# Designing a minibinder against a Paenibacillus abasic site processing protein

The target is an abasic site processing protein from Paenibacillus, or possibly one domain of it.

Target sequence: MCQSISIVAETAELTEKFQINQVLSYSSNRHERNTTESISVIIEEKNNRTLDDYRWGLVPFWAKDSVHMDSSELLQKPIFDRIVKKQRCIIPCSGFYLSRTEGKLTHRVKISMRSGTFAIAGLYDVFKPASGEEVRTCTMLMTAPNLMVAPYETRMPAILEPEDIDDWLKRDSRFPFELKAMLRPMDAMRMIAIPISTTRGDRVEFEAPRPKWI

Starting binder sequence: GADELIARAEALIKKARDPGISPFDRWLTIFALGNTLALLRDAMGEKHRAKFEELMRQYAEVVEDLRK

Modelled complex:
């Protein structure tokens, strides 16, 4: 499963929507971001919300796929209890991308919230390698797919309700089982699906216009 | 209005269930159906609720058939 996201909002919009106090780094991306790239996250420490770019993929993580973590795992291991209690983040998002291959055709779609920019639940860790330089990493939390995602994938990003964001970001705000309850699948009727492209191998059969960032 | 969105949803369900539909056209039709039902929920009044719930059940059925 290759999953990618976009975030196209201006810093001022994000600051107002998510009550950000400090912007350390941010790059809006009108194109998809891949799992080998950094993504922008918001964390809260001592009532101070910071927007910064983190590496997408937890390190050290024993499994090869550290980019997506199933919400079902959050109560299963002591290491996850520590991270869940103290190291939560949100990933601001304008849409996520899905694909389906039928025969020789590959179809791509963008899934967005009808209300605009939304928050995907995430976890972060800070890893200090022997070489000394800190690496800030994050993972995207996944939940069961809703009716709009189910034709494509067996999981979807865990999208937070706006009223849950404060409690999700605040350290030690809730017991882990309460936090896991925030990670239920988003109501499909609040979302919109936009066809992006259809390709046959390398040949584009259809492609919706989209701006190119430089 | 709501009556127009109901008619559109019904037409889309019928199209999605057409045995002659291509897999690509069925996929697009189910997307249009999902988007139409979201608009209907925003536009509908109380008298439309029973119809909306019936359409949602049919939507879930065509999604499940697509996954098979």
């Amino acid at each position: 499963m290759c999953q990618s996201i976009s975030i196209v909002a201006e810093t001022a919009e994000l600051t107002e929507k998510f009550q950000i106090n400090q912007v350390l780094s941010y790059s809006s991306n009108r194109h998809e971001r891949n799992t080998t790239e950094s993504i922008s996250v918001i964390i809260e420490e001592k009532n101070n919300r910071t927007l910064d770019d983190y590496r997408w993929g937890l390190v050290p993580f024993w499994a090869k796929d550290s980019v997506h973590m199933d919400s079902s795992e959050l109560l299963q291991k002591p290491i996850f209890d520590r991270i869940v209690k103290k190291q939560r983040c949100i990933i601001p998002c304008s849409g996520f991308y899905l694909s389906r291959t039928e025969g020789k055709l590959t179809h791509r779609v963008k899934i967005s919230m009808r209300s605009g920019t939304f928050a995907i639940a995430g976890l972060y860790d800070v890893f200090k390698p022997a070489s000394g330089e800190e690496v800030r990493t994050c993972t995207m939390l996944m939940t069961a797919p809703n009716l709009m995602v189910a034709p494509y994938e067996t999981r979807m990003p865990a999208i937070l309700e706006p009223e849950d964001i404060d409690d999700w970001l605040k350290r030690d705000s809730r017991f882990p089982f309460e936090l896991k309850a925030m990670l239920r699948p988003m109501d499909a009727m609040r979302m919109i699906a936009i066809p992006i492209s259809t390709t046959r191998g390398d040949r584009v059969e259809f492609e919706a216009p989209r701006p190119k960032w430089i | 209005g709501a009556d127009e969105l109901i008619a559109r949803a019904e037409a889309l369900i019928k199209k999605a269930r057409d045995p002659g539909i291509s897999p690509f056209d069925r996929w697009l039709t189910i997307f249009a159906l999902g988007n139409t039902l979201a608009l209907l929920r925003d536009a509908m009044g109380e008298k439309h609720r029973a119809k909306f719930e019936e359409l949602m059940r049919q939507y879930a059925e065509v999604v499940e058939d697509l996954r098979k």

The target's site spans strands (including R100, E102, H107 and M191 to T198), loops (including R114, L147, A150 to Y152 and D187) and a helical stretch carrying M189. The binder, a 68-residue minibinder, faces it with helices 2 and 3.

Every structure and outcome here is a model's prediction, not a laboratory measurement. Each round compares one substitution with the parent, meaning the best design up to that point.

## Round 1: N35E

Binder residue N35, on helix 2, forms a hydrogen bond with the backbone of target A193. N35E replaces its neutral amide with a longer, negatively charged side chain.

Predicted binding is greatly reduced, and the starting design remains the parent. The model cannot place the variant with confidence. A plausible reason is that asparagine can both donate and accept hydrogen bonds, whereas charged glutamate only accepts them and is costly to remove from water.

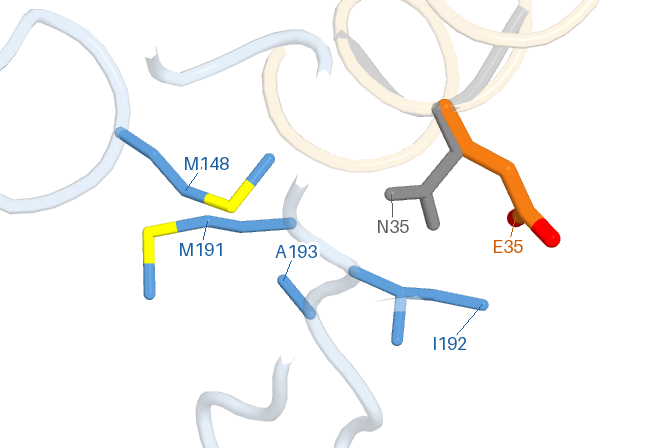
N35E laid onto the parent's pose, with the old side chain in gray, the new one in orange, and target M148, M191, I192 and A193 in blue. The close-ups each come from a single predicted structure, whose polar contacts are dashed; a bond that most other predictions lack is treated as absent in the text.

## Round 2: N35K

N35K puts a flexible, positively charged lysine at the same binder position, where asparagine meets the backbone of target A193.

By the model, this variant is much less likely to bind, so N35 stays. No reliable arrangement of the complex emerges. Since both charges fare poorly, the sign of the charge is probably less important than the length and hydrogen-bond geometry of the side chain.

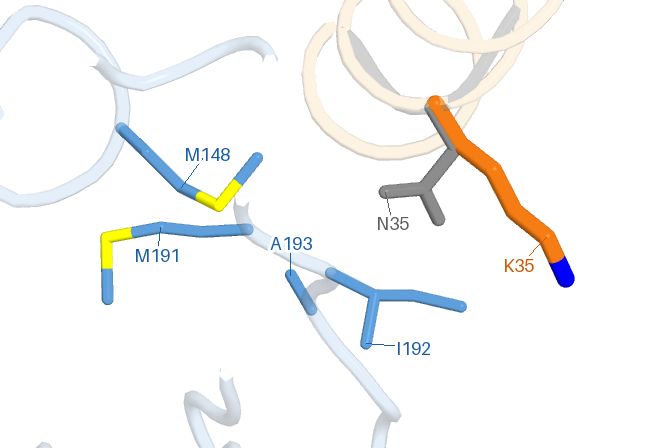
N35K superimposed on the parent's pose, beside target M148, M191, I192 and A193.

## Round 3: L37A

On binder helix 2, L37 rests against target M189. L37A trims its side chain to a methyl group.

The substitution reduces predicted binding and is dropped. The variant's position on the target is uncertain, but alanine is presumably too short to preserve leucine's hydrophobic contact with the methionine.

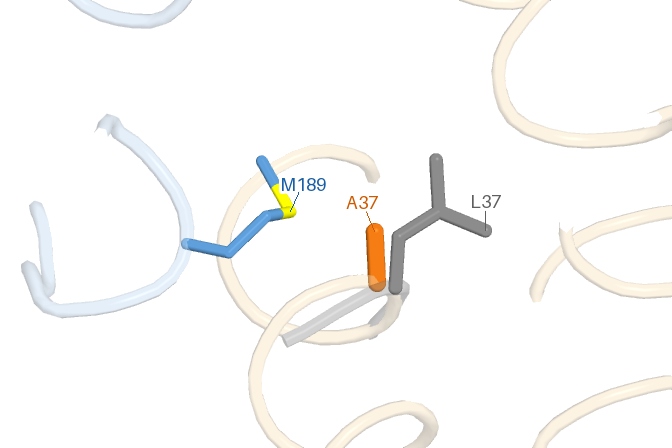
L37A shown with target M189.

## Round 4: F31W

The ring of binder F31, on helix 2, lies against target strand residues V109 and A193. F31W enlarges that aromatic group.

Predicted binding is essentially unchanged, and the parent keeps F31. Tryptophan still touches target A193 but exchanges V109 for P195. Trading one nonpolar contact for another may leave little net effect.

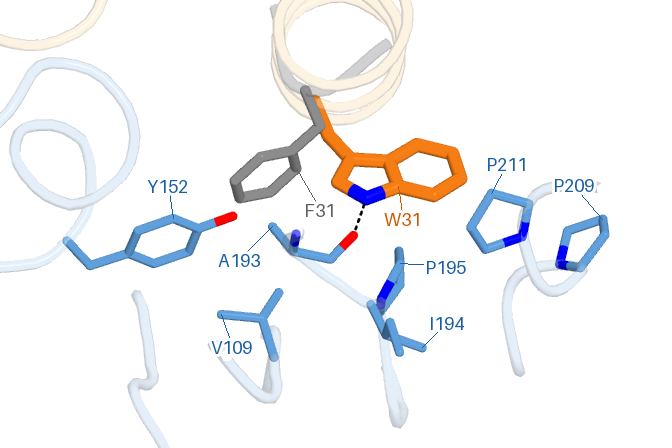
F31W among target residues including V109, Y152, A193 and P195.

## Round 5: A38W

Binder A38, on helix 2, sits against target R114 and M189, and its backbone hydrogen-bonds to R114. A38W swaps its methyl group for a bulky indole-bearing side chain.

The model rates the variant far less likely to bind, and it is set aside. There is no dependable bound structure to inspect. The backbone hydrogen bond in the parent suggests that the helix passes too close to the target to leave room for tryptophan.

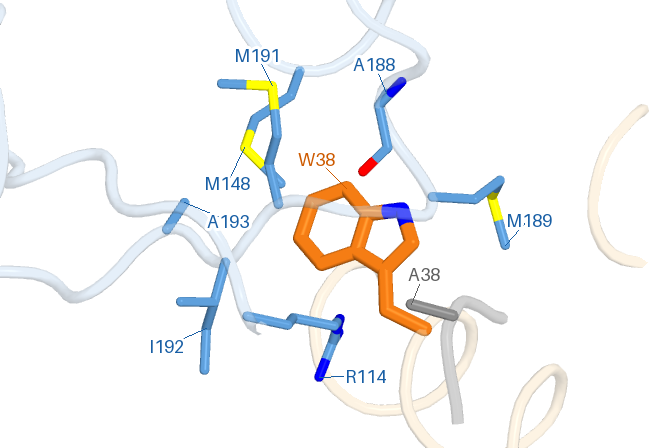
A38W with nearby target residues, including R114, M148, M189 and M191.

## Round 6: N35Y

N35Y returns to the binder asparagine that bonds to the backbone of target A193. Tyrosine is uncharged and carries a hydroxyl on an aromatic ring.

Predicted binding is sharply reduced, and N35 is retained. The model settles on no trustworthy placement. Charge alone cannot account for the results at this position: glutamate, lysine and tyrosine are all longer than asparagine, so a short amide probably fits the target backbone better.

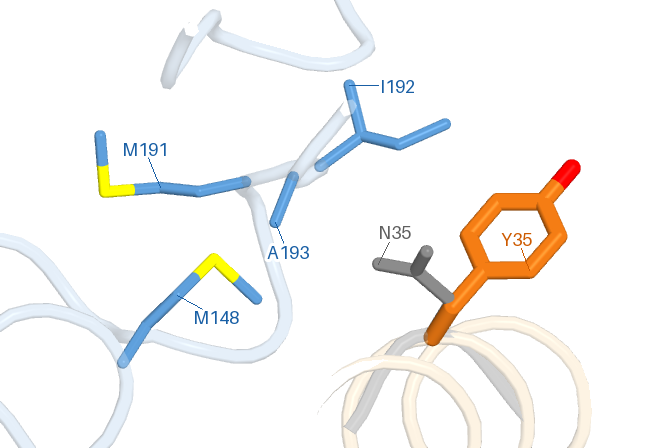
N35Y overlaid on the parent's pose, near target M148, M191, I192 and A193.

## Round 7: V63Y

On binder helix 3, V63 touches target loop residues L147 and P151. V63Y replaces this compact, branched side chain with a long aromatic one.

This design is much less likely to bind, by the model, and the parent stands. Its contacts cannot be read reliably, though tyrosine may crowd the loop and push the helix away.

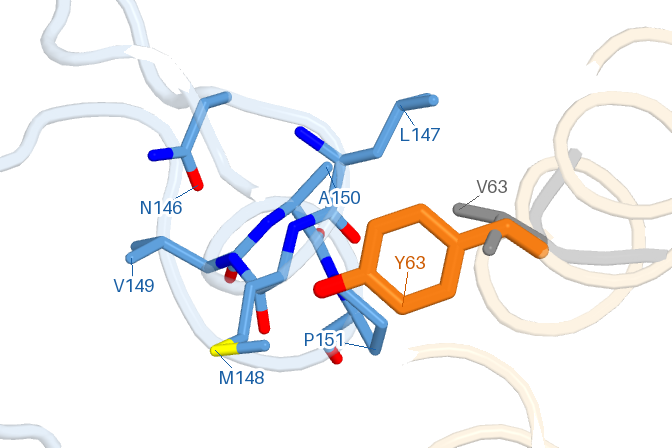
V63Y laid onto the parent's pose, alongside target residues N146 to P151.

## Round 8: V63A

V63A makes the same binder side chain smaller, removing the branches that meet target L147 and P151.

Predicted binding is reduced, though less severely than with tyrosine, and V63 stays. Again the model is unsure where the binder sits. Together, the two variants suggest a preferred size, with alanine underfilling a space that tyrosine overfills.

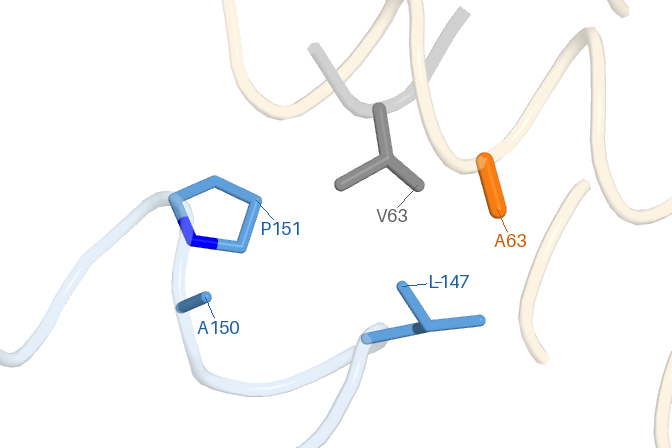
V63A next to target L147, A150 and P151.

## Round 9: L66Y

Near the end of binder helix 3, L66 contacts target R100 and P151, and its backbone hydrogen-bonds to R100. L66Y introduces an aromatic ring with a polar tip.

Predicted binding is improved, and the L66Y design becomes the parent. Tyrosine lies against the same target residues and hydrogen-bonds to R100 through its side chain. A flat ring generally pairs well with arginine and proline, and the hydroxyl likely suits this partly polar patch.

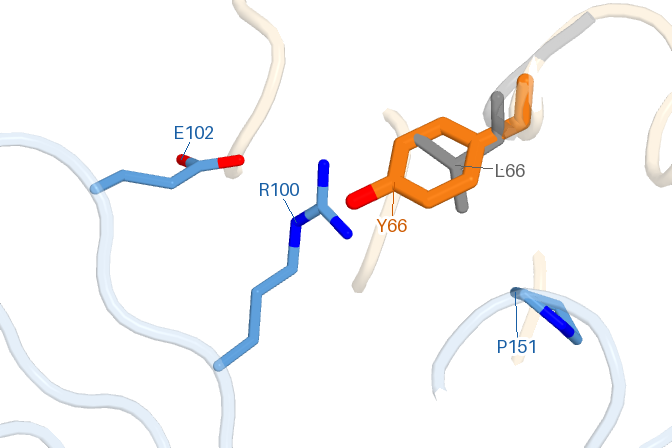
L66Y with target R100, E102 and P151.

## Round 10: F24E

In the new parent, binder F24 on helix 2 touches target H107 and makes a backbone hydrogen bond to target E102. F24E exchanges the ring for an acidic group.

By the model, the variant is about as likely to bind as the parent, and it is not carried forward. Glutamate contacts target L105 and forms a salt bridge with target R200, while binder Y66 gains contact with target E102. These interactions may simply offset the ones lost.

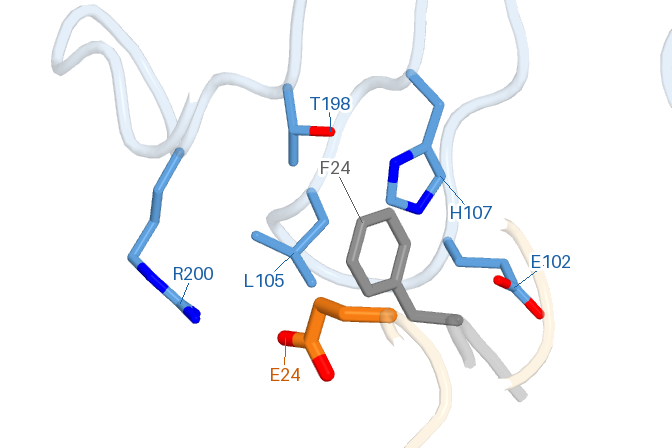
F24E amid target E102, L105, H107, T198 and R200.

## Round 11: A60M

Binder A60, on helix 3, lies against target L147. A60M keeps the position nonpolar but lengthens the side chain.

The result is a large reduction in predicted binding, so alanine remains. The model finds no convincing way to seat this variant. Methionine is chemically compatible with leucine, which makes a lack of space the likelier explanation.

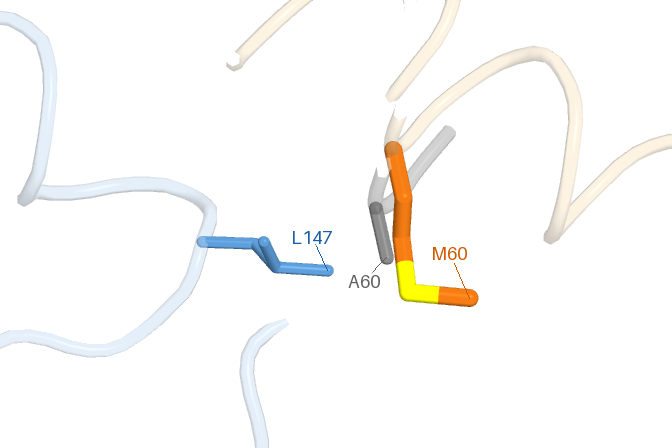
A60M opposite target L147.

## Round 12: F24H

F24H revisits the binder phenylalanine that touches target H107 and bonds through its backbone to target E102. Histidine offers a smaller ring containing polar nitrogens.

The model finds this variant more likely to bind, and F24H joins L66Y in the parent. Histidine hydrogen-bonds to target T198 and leans on target F206. Elsewhere, binder W27 gains contact with target P195, and the backbone of binder Y66 bonds to target R100. Histidine may benefit from combining a ring with side-chain hydrogen bonding, which neither phenylalanine nor glutamate does.

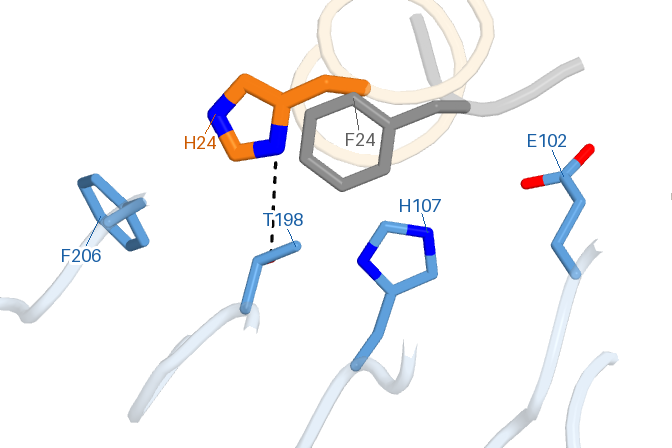
F24H shown with target E102, H107, T198 and F206.

## Round 13: R67G

At the end of binder helix 3, R67 rests on target A150 and hydrogen-bonds to its backbone. R67G removes the side chain altogether.

Predicted binding is strongly reduced, and the parent keeps R67. Glycine only grazes target R100, and the interactions with A150 disappear. Losing that attachment probably loosens this end of the interface, and glycine may also let the helix fray.

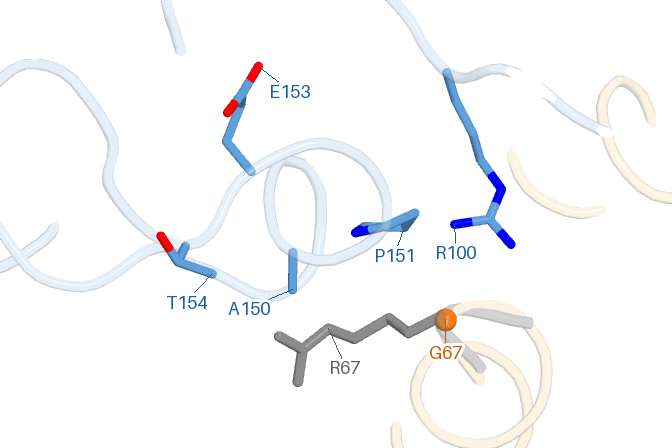
R67G near target R100, A150, P151, E153 and T154.

## Round 14: F31V

In the current parent, binder F31 contacts target V109, Y152, A193 and P195. F31V puts a small, branched hydrophobic residue at this helix 2 position.

The variant is far more likely to bind, by the model, and F31V is carried forward with F24H and L66Y. Valine touches only target A193 and P195, but binder W27, one turn away, now also reaches target R108 and S197. The smaller residue may let the helix settle more favorably against the strands. Size is unlikely to be the whole explanation, since the larger tryptophan makes little difference in round 4, albeit in a different parent.

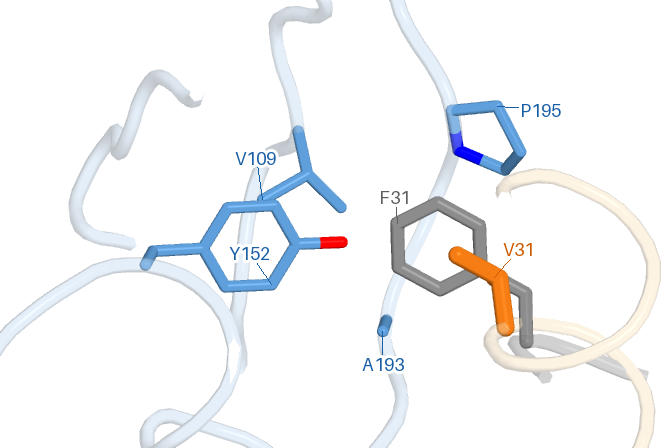
F31V facing target V109, Y152, A193 and P195.

## Round 15: R41M

Binder R41, on helix 2, forms a salt bridge with target D187 and lies against target M189. R41M keeps a long side chain but removes the charge.

Predicted binding is about the same, so R41 stays. Methionine preserves the M189 contact without the salt bridge. This suggests that the charge pair adds little, as is common when water competes for charged groups.

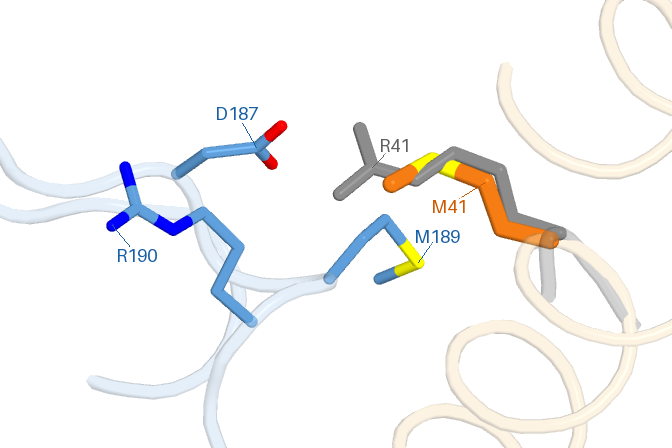
R41M beside target D187, M189 and R190.

## Round 16: M56I

From helix 3, binder M56 also touches target M189. M56I substitutes a shorter, branched hydrophobic residue.

The model sees no clear change in the likelihood of binding, and the parent is retained. Isoleucine still meets M189, although binder V63 loses contact with target L147. Either nonpolar side chain appears adequate here.

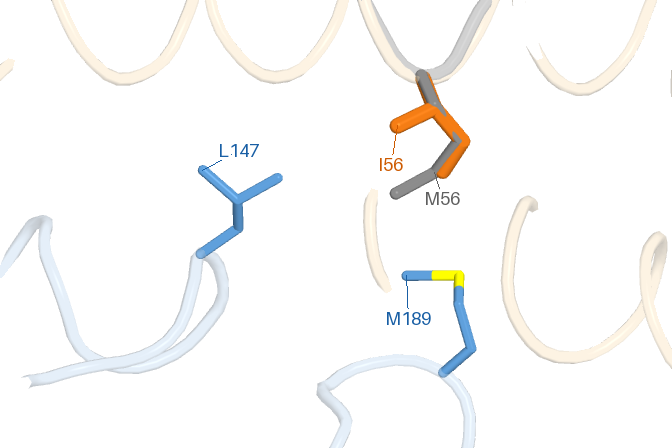
M56I with target L147 and M189.

## Round 17: Y59M

In the parent, binder Y59 on helix 3 sits against target L147. Y59M replaces the aromatic side chain with a flexible, nonpolar one.

The substitution leaves predicted binding roughly unchanged and is not adopted. Methionine keeps the L147 contact, and binder V63 gains one with target A150. The position seems to need neither the ring nor the hydroxyl specifically.

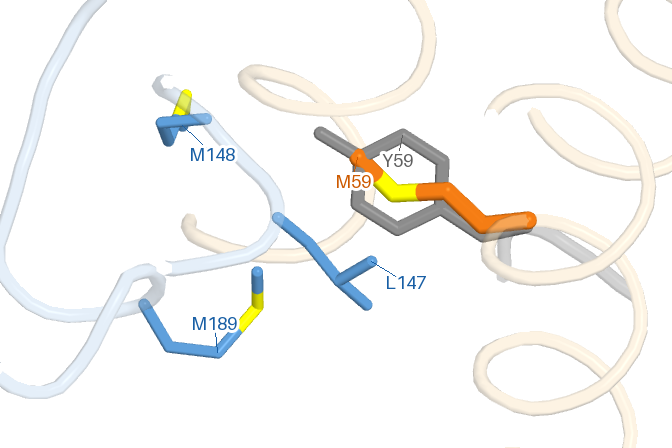
Y59M near target L147, M148 and M189.

## The best design and what the target wants

The best design of the series is the round 14 variant, carrying F24H, F31V and L66Y. By the model, it is far more likely to bind than the starting design, and its interface is predicted with confidence.

Final binder sequence: GADELIARAEALIKKARDPGISPHDRWLTIVALGNTLALLRDAMGEKHRAKFEELMRQYAEVVEDYRK

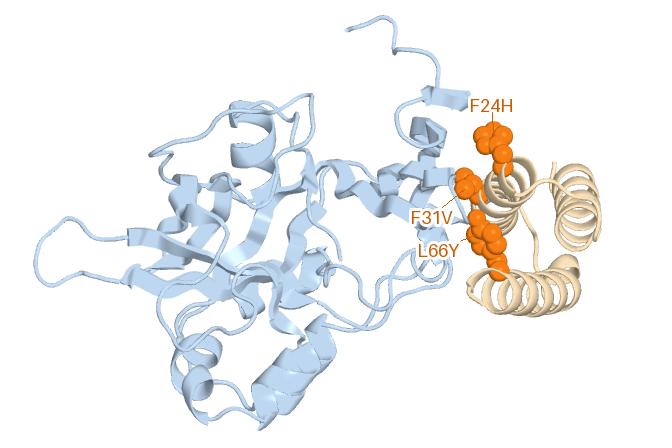
The whole final complex, with the target in pale blue, the binder in pale orange, and the side chains from F24H, F31V and L66Y as orange spheres.

Along the target's strands, the predictions favor a polar ring at binder position 24, where histidine meets target T198 and F206, and a compact valine at position 31, over target A193 and P195. At position 35 they favor asparagine, bonded to the target backbone. Binder W27 and L28 also cover these strands, and binder D42 forms a salt bridge with target R114, but none of these is tested by substitution.

Around target L147, P151 and M189, the predictions favor nonpolar binder residues of the appropriate size: leucine at 37, alanine at 38 and 60, and valine at 63. At the end of helix 3, they favor tyrosine at 66, against target R100, E102 and P151, and arginine at 67, reaching the backbone of target A150. Binder positions 41, 56 and 59 look more forgiving, each tolerating the nonpolar replacement tried.

The changes to avoid, according to the model, are longer charged or aromatic residues at binder position 35, added bulk at 38, 60 or 63, and cutting back the side chains at 37, 63 or 67.